Side-chain replacements in a minibinder against a Lokiarchaeota DUF3303 protein

The target was a DUF3303 domain-containing protein from Candidatus Lokiarchaeota, possibly a single domain of the full protein. Its binding site combined a helical surface, several strands and the adjoining loops.

Target sequence: MIFITTQWTPYNKVDEWFKIFQEVKGKIPSIVKKWQTFALPDENRGIKGYNIIMVEKGNADEALIEIGKLFAPFWKIEGFAMKIETALSMRDAVKVSGKSL

Starting 66-residue binder: DTVDVDEELQIFVRQVKEQKGRDVSKAAQDVLRKTAKTVARLAKKGGGSSRLAVQMFFAALLYANN

Predicted complex (target, then binder):
Amino acid sequence: MIFITTQWTPYNKVDEWFKIFQEVKGKIPSIVKKWQTFALPDENRGIKGYNIIMVEKGNADEALIEIGKLFAPFWKIEGFAMKIETALSMRDAVKVSGKSL
Amino acid sequence: DTVDVDEELQIFVRQVKEQKGRDVSKAAQDVLRKTAKTVARLAKKGGGSSRLAVQMFFAALLYANN
Repeated sequence: MIFITTQWTPYNKVDEWFKIFQEVKGKIPSIVKKWQTFALPDENRGIKGYNIIMVEKGNADEALIEIGKLFAPFWKIEGFAMKIETALSMRDAVKVSGKSL
Repeated sequence: DTVDVDEELQIFVRQVKEQKGRDVSKAAQDVLRKTAKTVARLAKKGGGSSRLAVQMFFAALLYANN
């Protein structure tokens, strides 16, 4: 199961972001198989972050809750925005289609 | 408000080596330097701290595990 999170932190709220980040850093849930983080500037919304989160099969509901718990403290930052999406791997897309890509 | 982007980049490169056992290629460092300079400029424009924004940019990149 793949989760993709996207978040934006306004440039004038980075100090608040750091305070919360110190509380949550290193607390990646044990059910997470792989976590990749990407960041880039977004001119209008602040620092944009992407996370690609790979979870062992059969743990999707627990993973969604644990990911939500990890990000929930950041929701207090005025102007912080995020979304959480799921995506198919190439292998999973083959299973869904029932055919070769 | 000022930031030494090259110093922050050097800290990041060292942390990637120490924490993940990986080198950051020269090409990747050039991209990261340019990106961090953009972060600094936009943070100043957005009424924030250039130093903190550049530090956040690099801290977010280090959060991942393998």

All structures and outcomes were computed from modelled interfaces, and none was measured. In the starting model, binder helix 2 lay against target Y11, P41 and I47, and its K45 formed a salt bridge with target E43. Binder helix 3 covered the target's helical V14, W17 and F18 and strand residues F38 and A39, while the binder's C-terminal loop reached target F21, I28 and W35. Each mutant was compared with the parent, meaning the best design at that point, and its replacements were carried forward only where stated.

Binding to the target under L61V was predicted to be impaired. In the parent, L61 of helix 3 rested against target F38 and A39, whereas the mutant could not be placed reliably. Valine is shorter and less suited to a helix, so it may have failed to reach the strand.

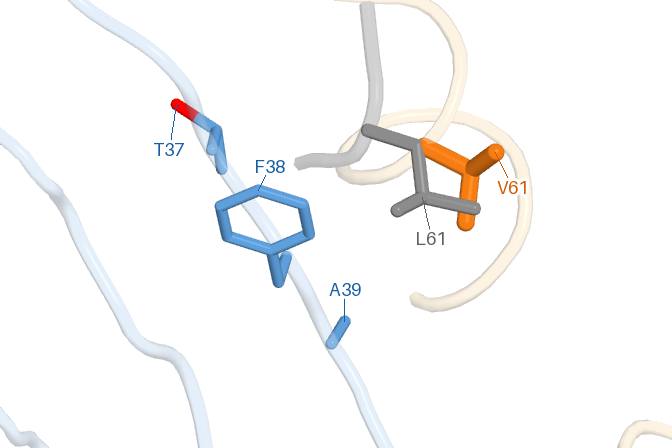
Binder L61V near target T37, F38 and A39, with the old side chain in gray, the new one in orange and target residues in blue. Dashes in these pictures mark polar contacts in a single prediction; a bond that most other predictions lack is treated as absent in the text.

M56W was likely a setback for predicted binding. Binder M56, in helix 3, sat among target T9, V14, W17, F18 and I47, and with tryptophan there the model gave no dependable complex. This largely nonpolar pocket probably accommodated a flexible chain more readily than a rigid double ring.

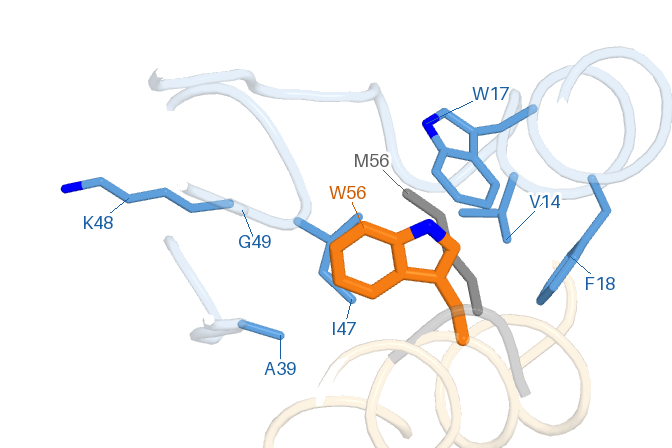
Binder M56W with target V14, W17, F18 and I47.

When it came to G48E, M56L and N65L together, modelled binding got far worse, and the binder's position became uncertain. In the parent, loop residue G48 grazed target Y11 and N12, M56 filled its pocket, and N65 touched target I28 and hydrogen-bonded to the backbone of target W35. Leucine branches where methionine does not and lacks asparagine's polar amide, but the loss could not be assigned to one replacement.

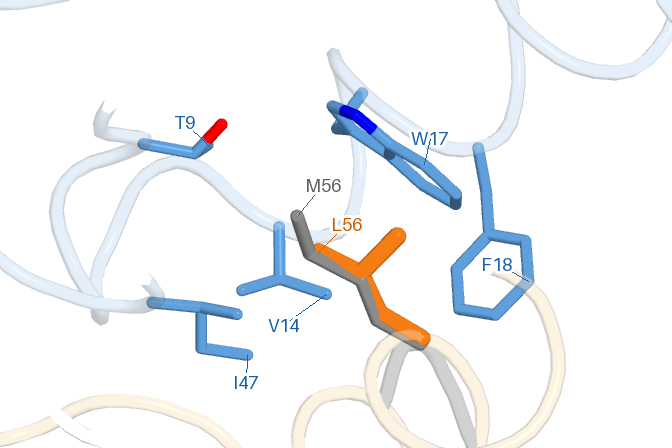
Binder M56L, laid onto the earlier design's pose, with target T9, V14, W17, F18 and I47.

Binding under G46Y, M56I and N65L was predicted to be severely impaired. Binder G46, at the end of helix 2, had only brushed target Y11 and N12, and no trustworthy arrangement emerged to show where tyrosine would lie. Altering the pocket residue and the terminal loop together may have disturbed two anchoring points.

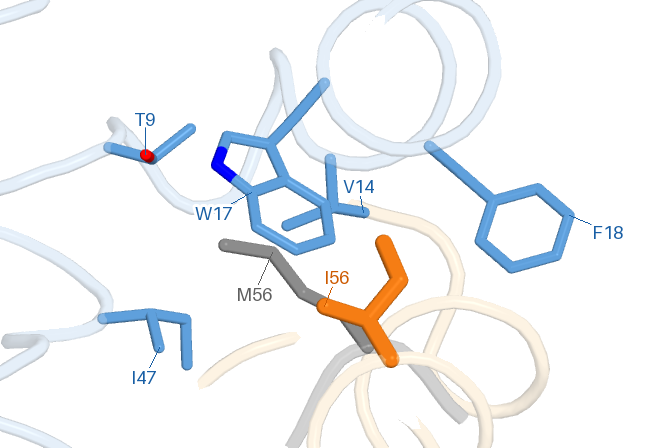
Binder M56I among target T9, V14, W17, F18 and I47.

G46K was likely an improvement in computed binding, and this mutant became the parent. Where glycine had made only glancing contact, lysine lay against target Y11, and binder F57 also gained contact with target L40. The long hydrocarbon portion of lysine can cover an aromatic ring while leaving its charge in water, which plausibly explained the gain.

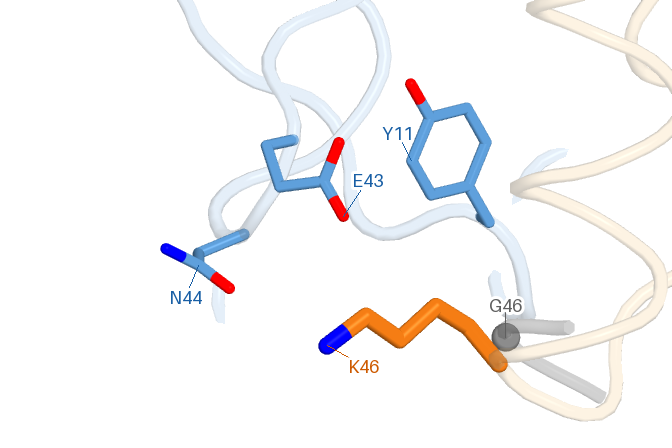
Binder G46K with target Y11, E43 and N44.

As for F57Y, predicted binding stayed about where it was, and the parent was retained. Phenylalanine at this helix 3 position met target A39 and L40, while tyrosine met only A39. Neither the added hydroxyl nor the lost contact appeared to matter much.

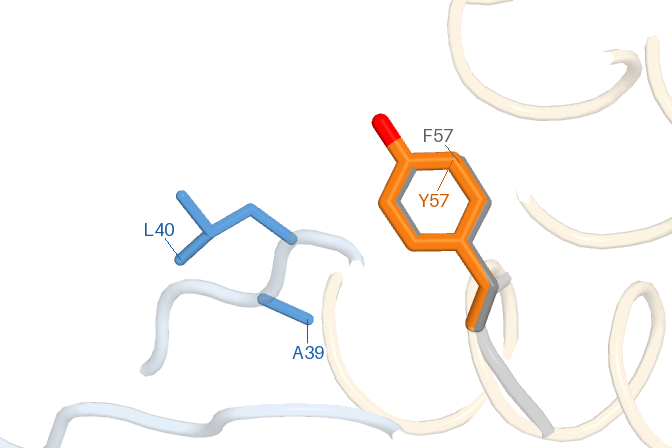
Binder F57Y beside target A39 and L40.

Modelled binding under T35Q was impaired. Both threonine and glutamine at this helix 2 position touched target P41, so the contacts did not explain the decline.

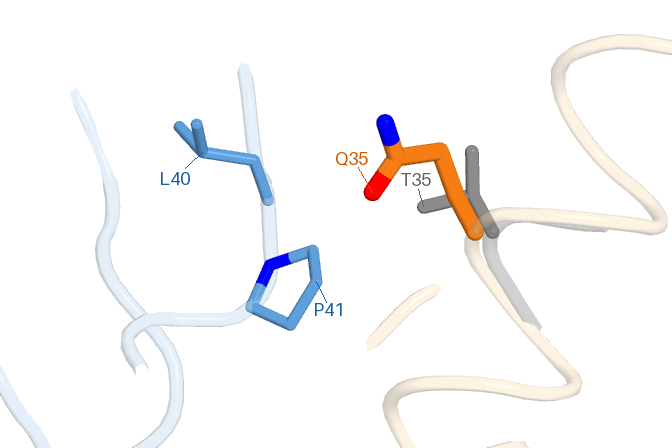
Binder T35Q near target L40 and P41.

V39L was a predicted setback. In the parent, V39 of helix 2 contacted target P41, and leucine additionally reached target Y11 and I47. However, binder F57 lost target L40 and binder L61 lost target A39. The larger side chain may have gained local contact at the cost of shifting helix 3 away from the strand.

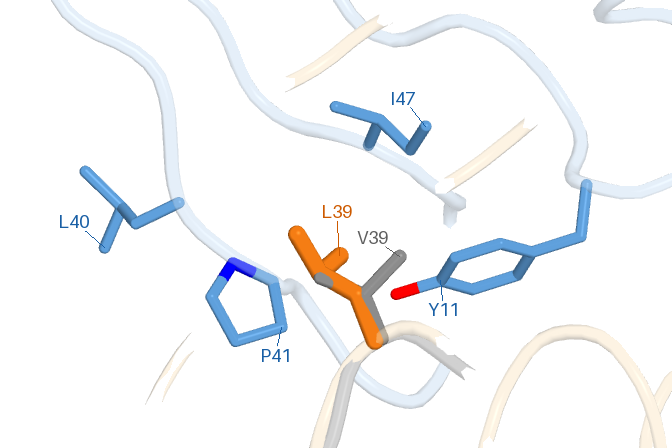
Binder V39L with target Y11, L40, P41 and I47.

With V39L, G47L and Y63S combined, computed binding got far worse, and no convincing complex was obtained. In the parent, loop residue G47 skimmed target N12, while Y63 lay against target F21, K25 and W35 and made a backbone hydrogen bond to target T37. Since V39L alone had cost less, losing the aromatic ring, the flexible glycine or both probably added to the damage.

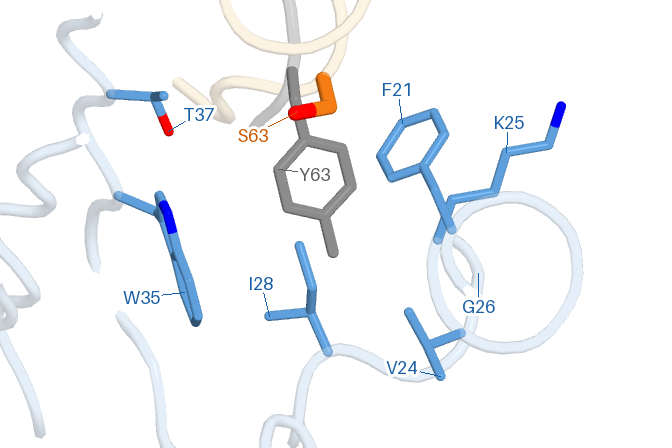
Binder Y63S with target F21, K25, I28, W35 and T37.

Binding under V39L, L42E and N65S was expected to be greatly impaired, and the model did not settle on a placement. Binder L42, in helix 2, had contacted target Y11 and E43, whereas N65 of this parent only grazed target W35. Glutamate would exchange nonpolar packing for a negative charge beside target E43, a plausible penalty that was not tested alone.

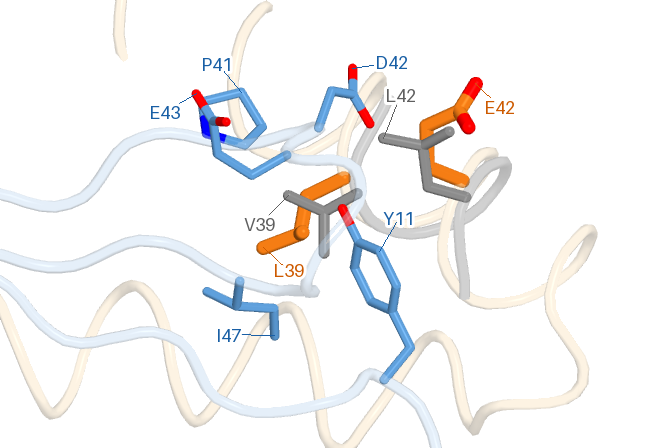
Binder L42E and V39L with target Y11, P41, D42, E43 and I47.

G48Q was likely a large setback for predicted binding. Binder G48 had scarcely met target Y11 and N12, yet replacing it alone left no reliable bound arrangement. The loop between helices 2 and 3 may have needed glycine's unusual backbone angles, or lacked room for a side chain.

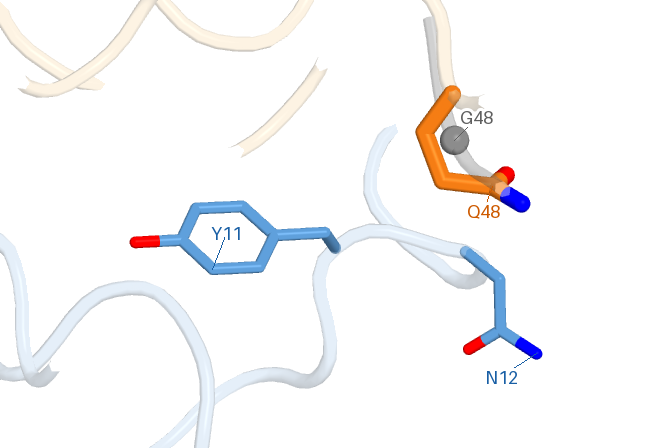
Binder G48Q near target Y11 and N12.

When it came to M56V, N65M and N66Q, modelled binding got far worse, with no well-defined complex. In the parent, N65 made little contact, but N66 touched target K34 and hydrogen-bonded to the backbone of target W35. Valine may have underfilled the pocket around target W17, and the other replacements may have unsettled the binder's terminus, although these effects were not separated.

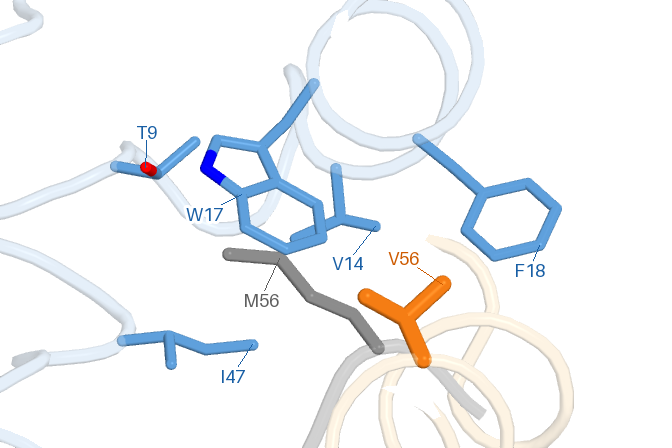
Binder M56V among target T9, V14, W17, F18 and I47.

Predicted binding under G48T was severely impaired. The light contact with target Y11 and N12 again gave way to an uncertain placement. That short, branched threonine fared as poorly as long, flexible glutamine suggested that this binder loop needed glycine itself.

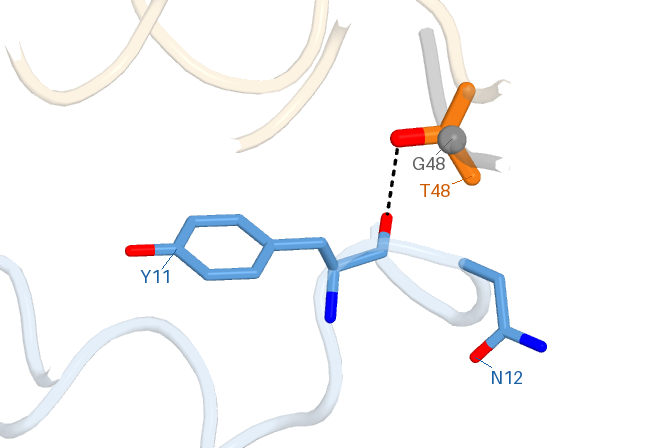
Binder G48T near target Y11 and N12.

The combination of L52A, F57I and Y63F was a computed setback. Binder L52, in helix 3, had covered target V14 and D15, but alanine reached only V14. Binder I57 kept target A39 and L40, although binder L61 lost A39. Binder F63 retained the ring's packing partners and added target I28, without the backbone hydrogen bond to target T37. Thinner packing along helix 3 was one possible cause.

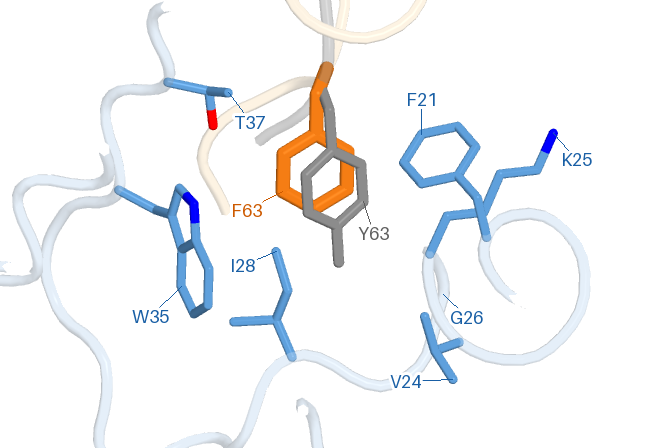
Binder Y63F with target F21, K25, I28, W35 and T37.

With A64G, predicted binding got better, and the replacement joined G46K in a new parent. Alanine in the binder's terminal loop had leaned on target W35, whereas glycine formed a backbone hydrogen bond to target T37. Binder N65 regained target I28, while binder F57 lost target L40. Greater backbone freedom may have let the loop fit more closely along the strand.

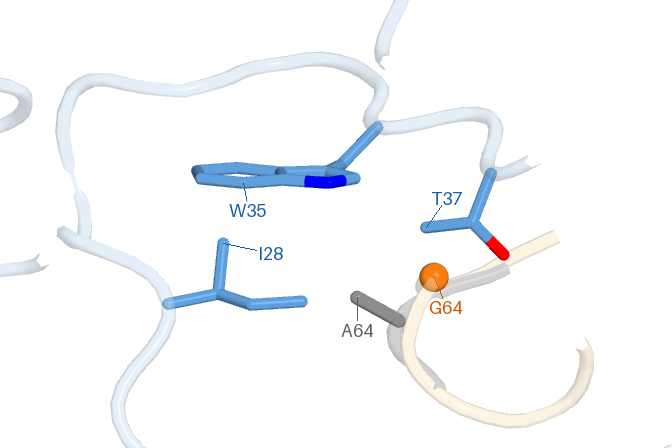
Binder A64G with target I28, W35 and T37.

Binding under K37Q, A60M and Y63F was predicted to be improved, and all three were carried forward. Binder position 37, in helix 2, made no persistent target contact before or after. Binder A60, in helix 3, had hardly reached target W17, T37 and A39, whereas methionine packed against W17 and A39. Binder F63 kept tyrosine's contacts with target F21, K25, I28 and W35, and binder G64 lost its hydrogen bond to target T37. Methionine filling nonpolar space between the target's helix and strand was a reasonable explanation, but no mutant isolated it.

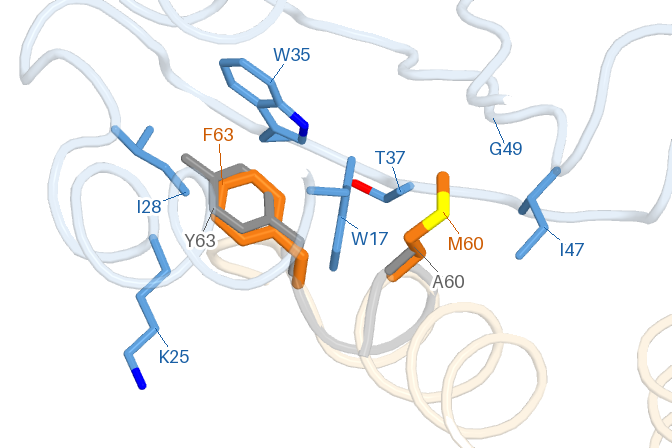
Binder Y63F and A60M with target W17, K25, I28, W35 and T37.

T2D, D30E and R41E together were likely a wash for modelled binding, and the parent was retained. Binder position 2, in the N-terminal loop, and positions 30 and 41, in helix 2, had no lasting target contact in either design. The added negative charge presumably lay too far from the interface to matter.

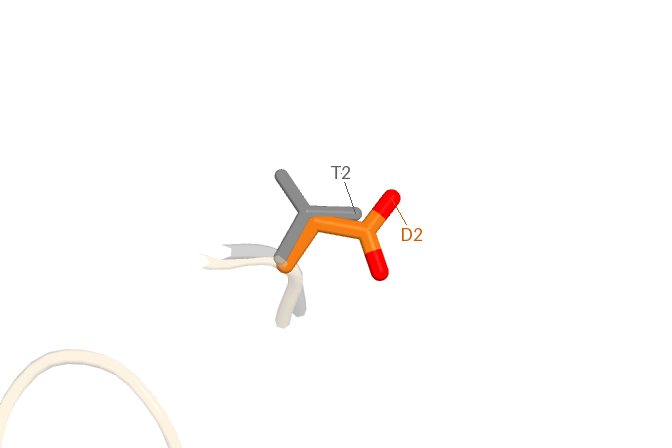
Binder T2D, with no target residue close enough to be drawn.

The best design overall carried K37Q, G46K, A60M, Y63F and A64G. It was predicted to bind far better than the start, and its interface was modelled with confidence.

Final binder sequence: DTVDVDEELQIFVRQVKEQKGRDVSKAAQDVLRKTAQTVARLAKKKGGSSRLAVQMFFAMLLFGNN

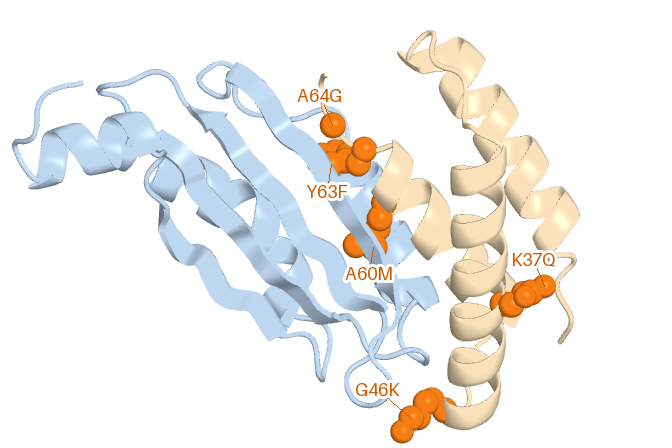
The whole final complex, with the target in pale blue, the binder in pale orange and side chains that differ from the start as orange spheres.

Taken together, the predictions favored a nonpolar face on binder helix 3 spanning the target's helix and strands. Methionine at binder position 56 suited the pocket of target T9, V14, W17, F18 and I47, and leucine at 61 suited target F38 and A39. Binder L52 and M60 extended this face, although both were varied only in combinations, and position 57 accepted phenylalanine or tyrosine. On binder helix 2, the favored design kept compact T35 and V39 against target P41, L42 and K46 against target Y11, and K45 paired with target E43. Its terminal loop placed an aromatic ring at 63 against target F21, K25, I28 and W35, followed by a flexible glycine at 64 and an asparagine at 65 that hydrogen-bonded to the backbone of target W35.

The predictions disfavored replacing binder G48, enlarging T35 or V39, shortening L61 and placing tryptophan at 56. Branched residues at binder position 56, glutamate at 42, serine at 63 and replacements of N65 were also best avoided, although the evidence against them came only from mutants with several changes.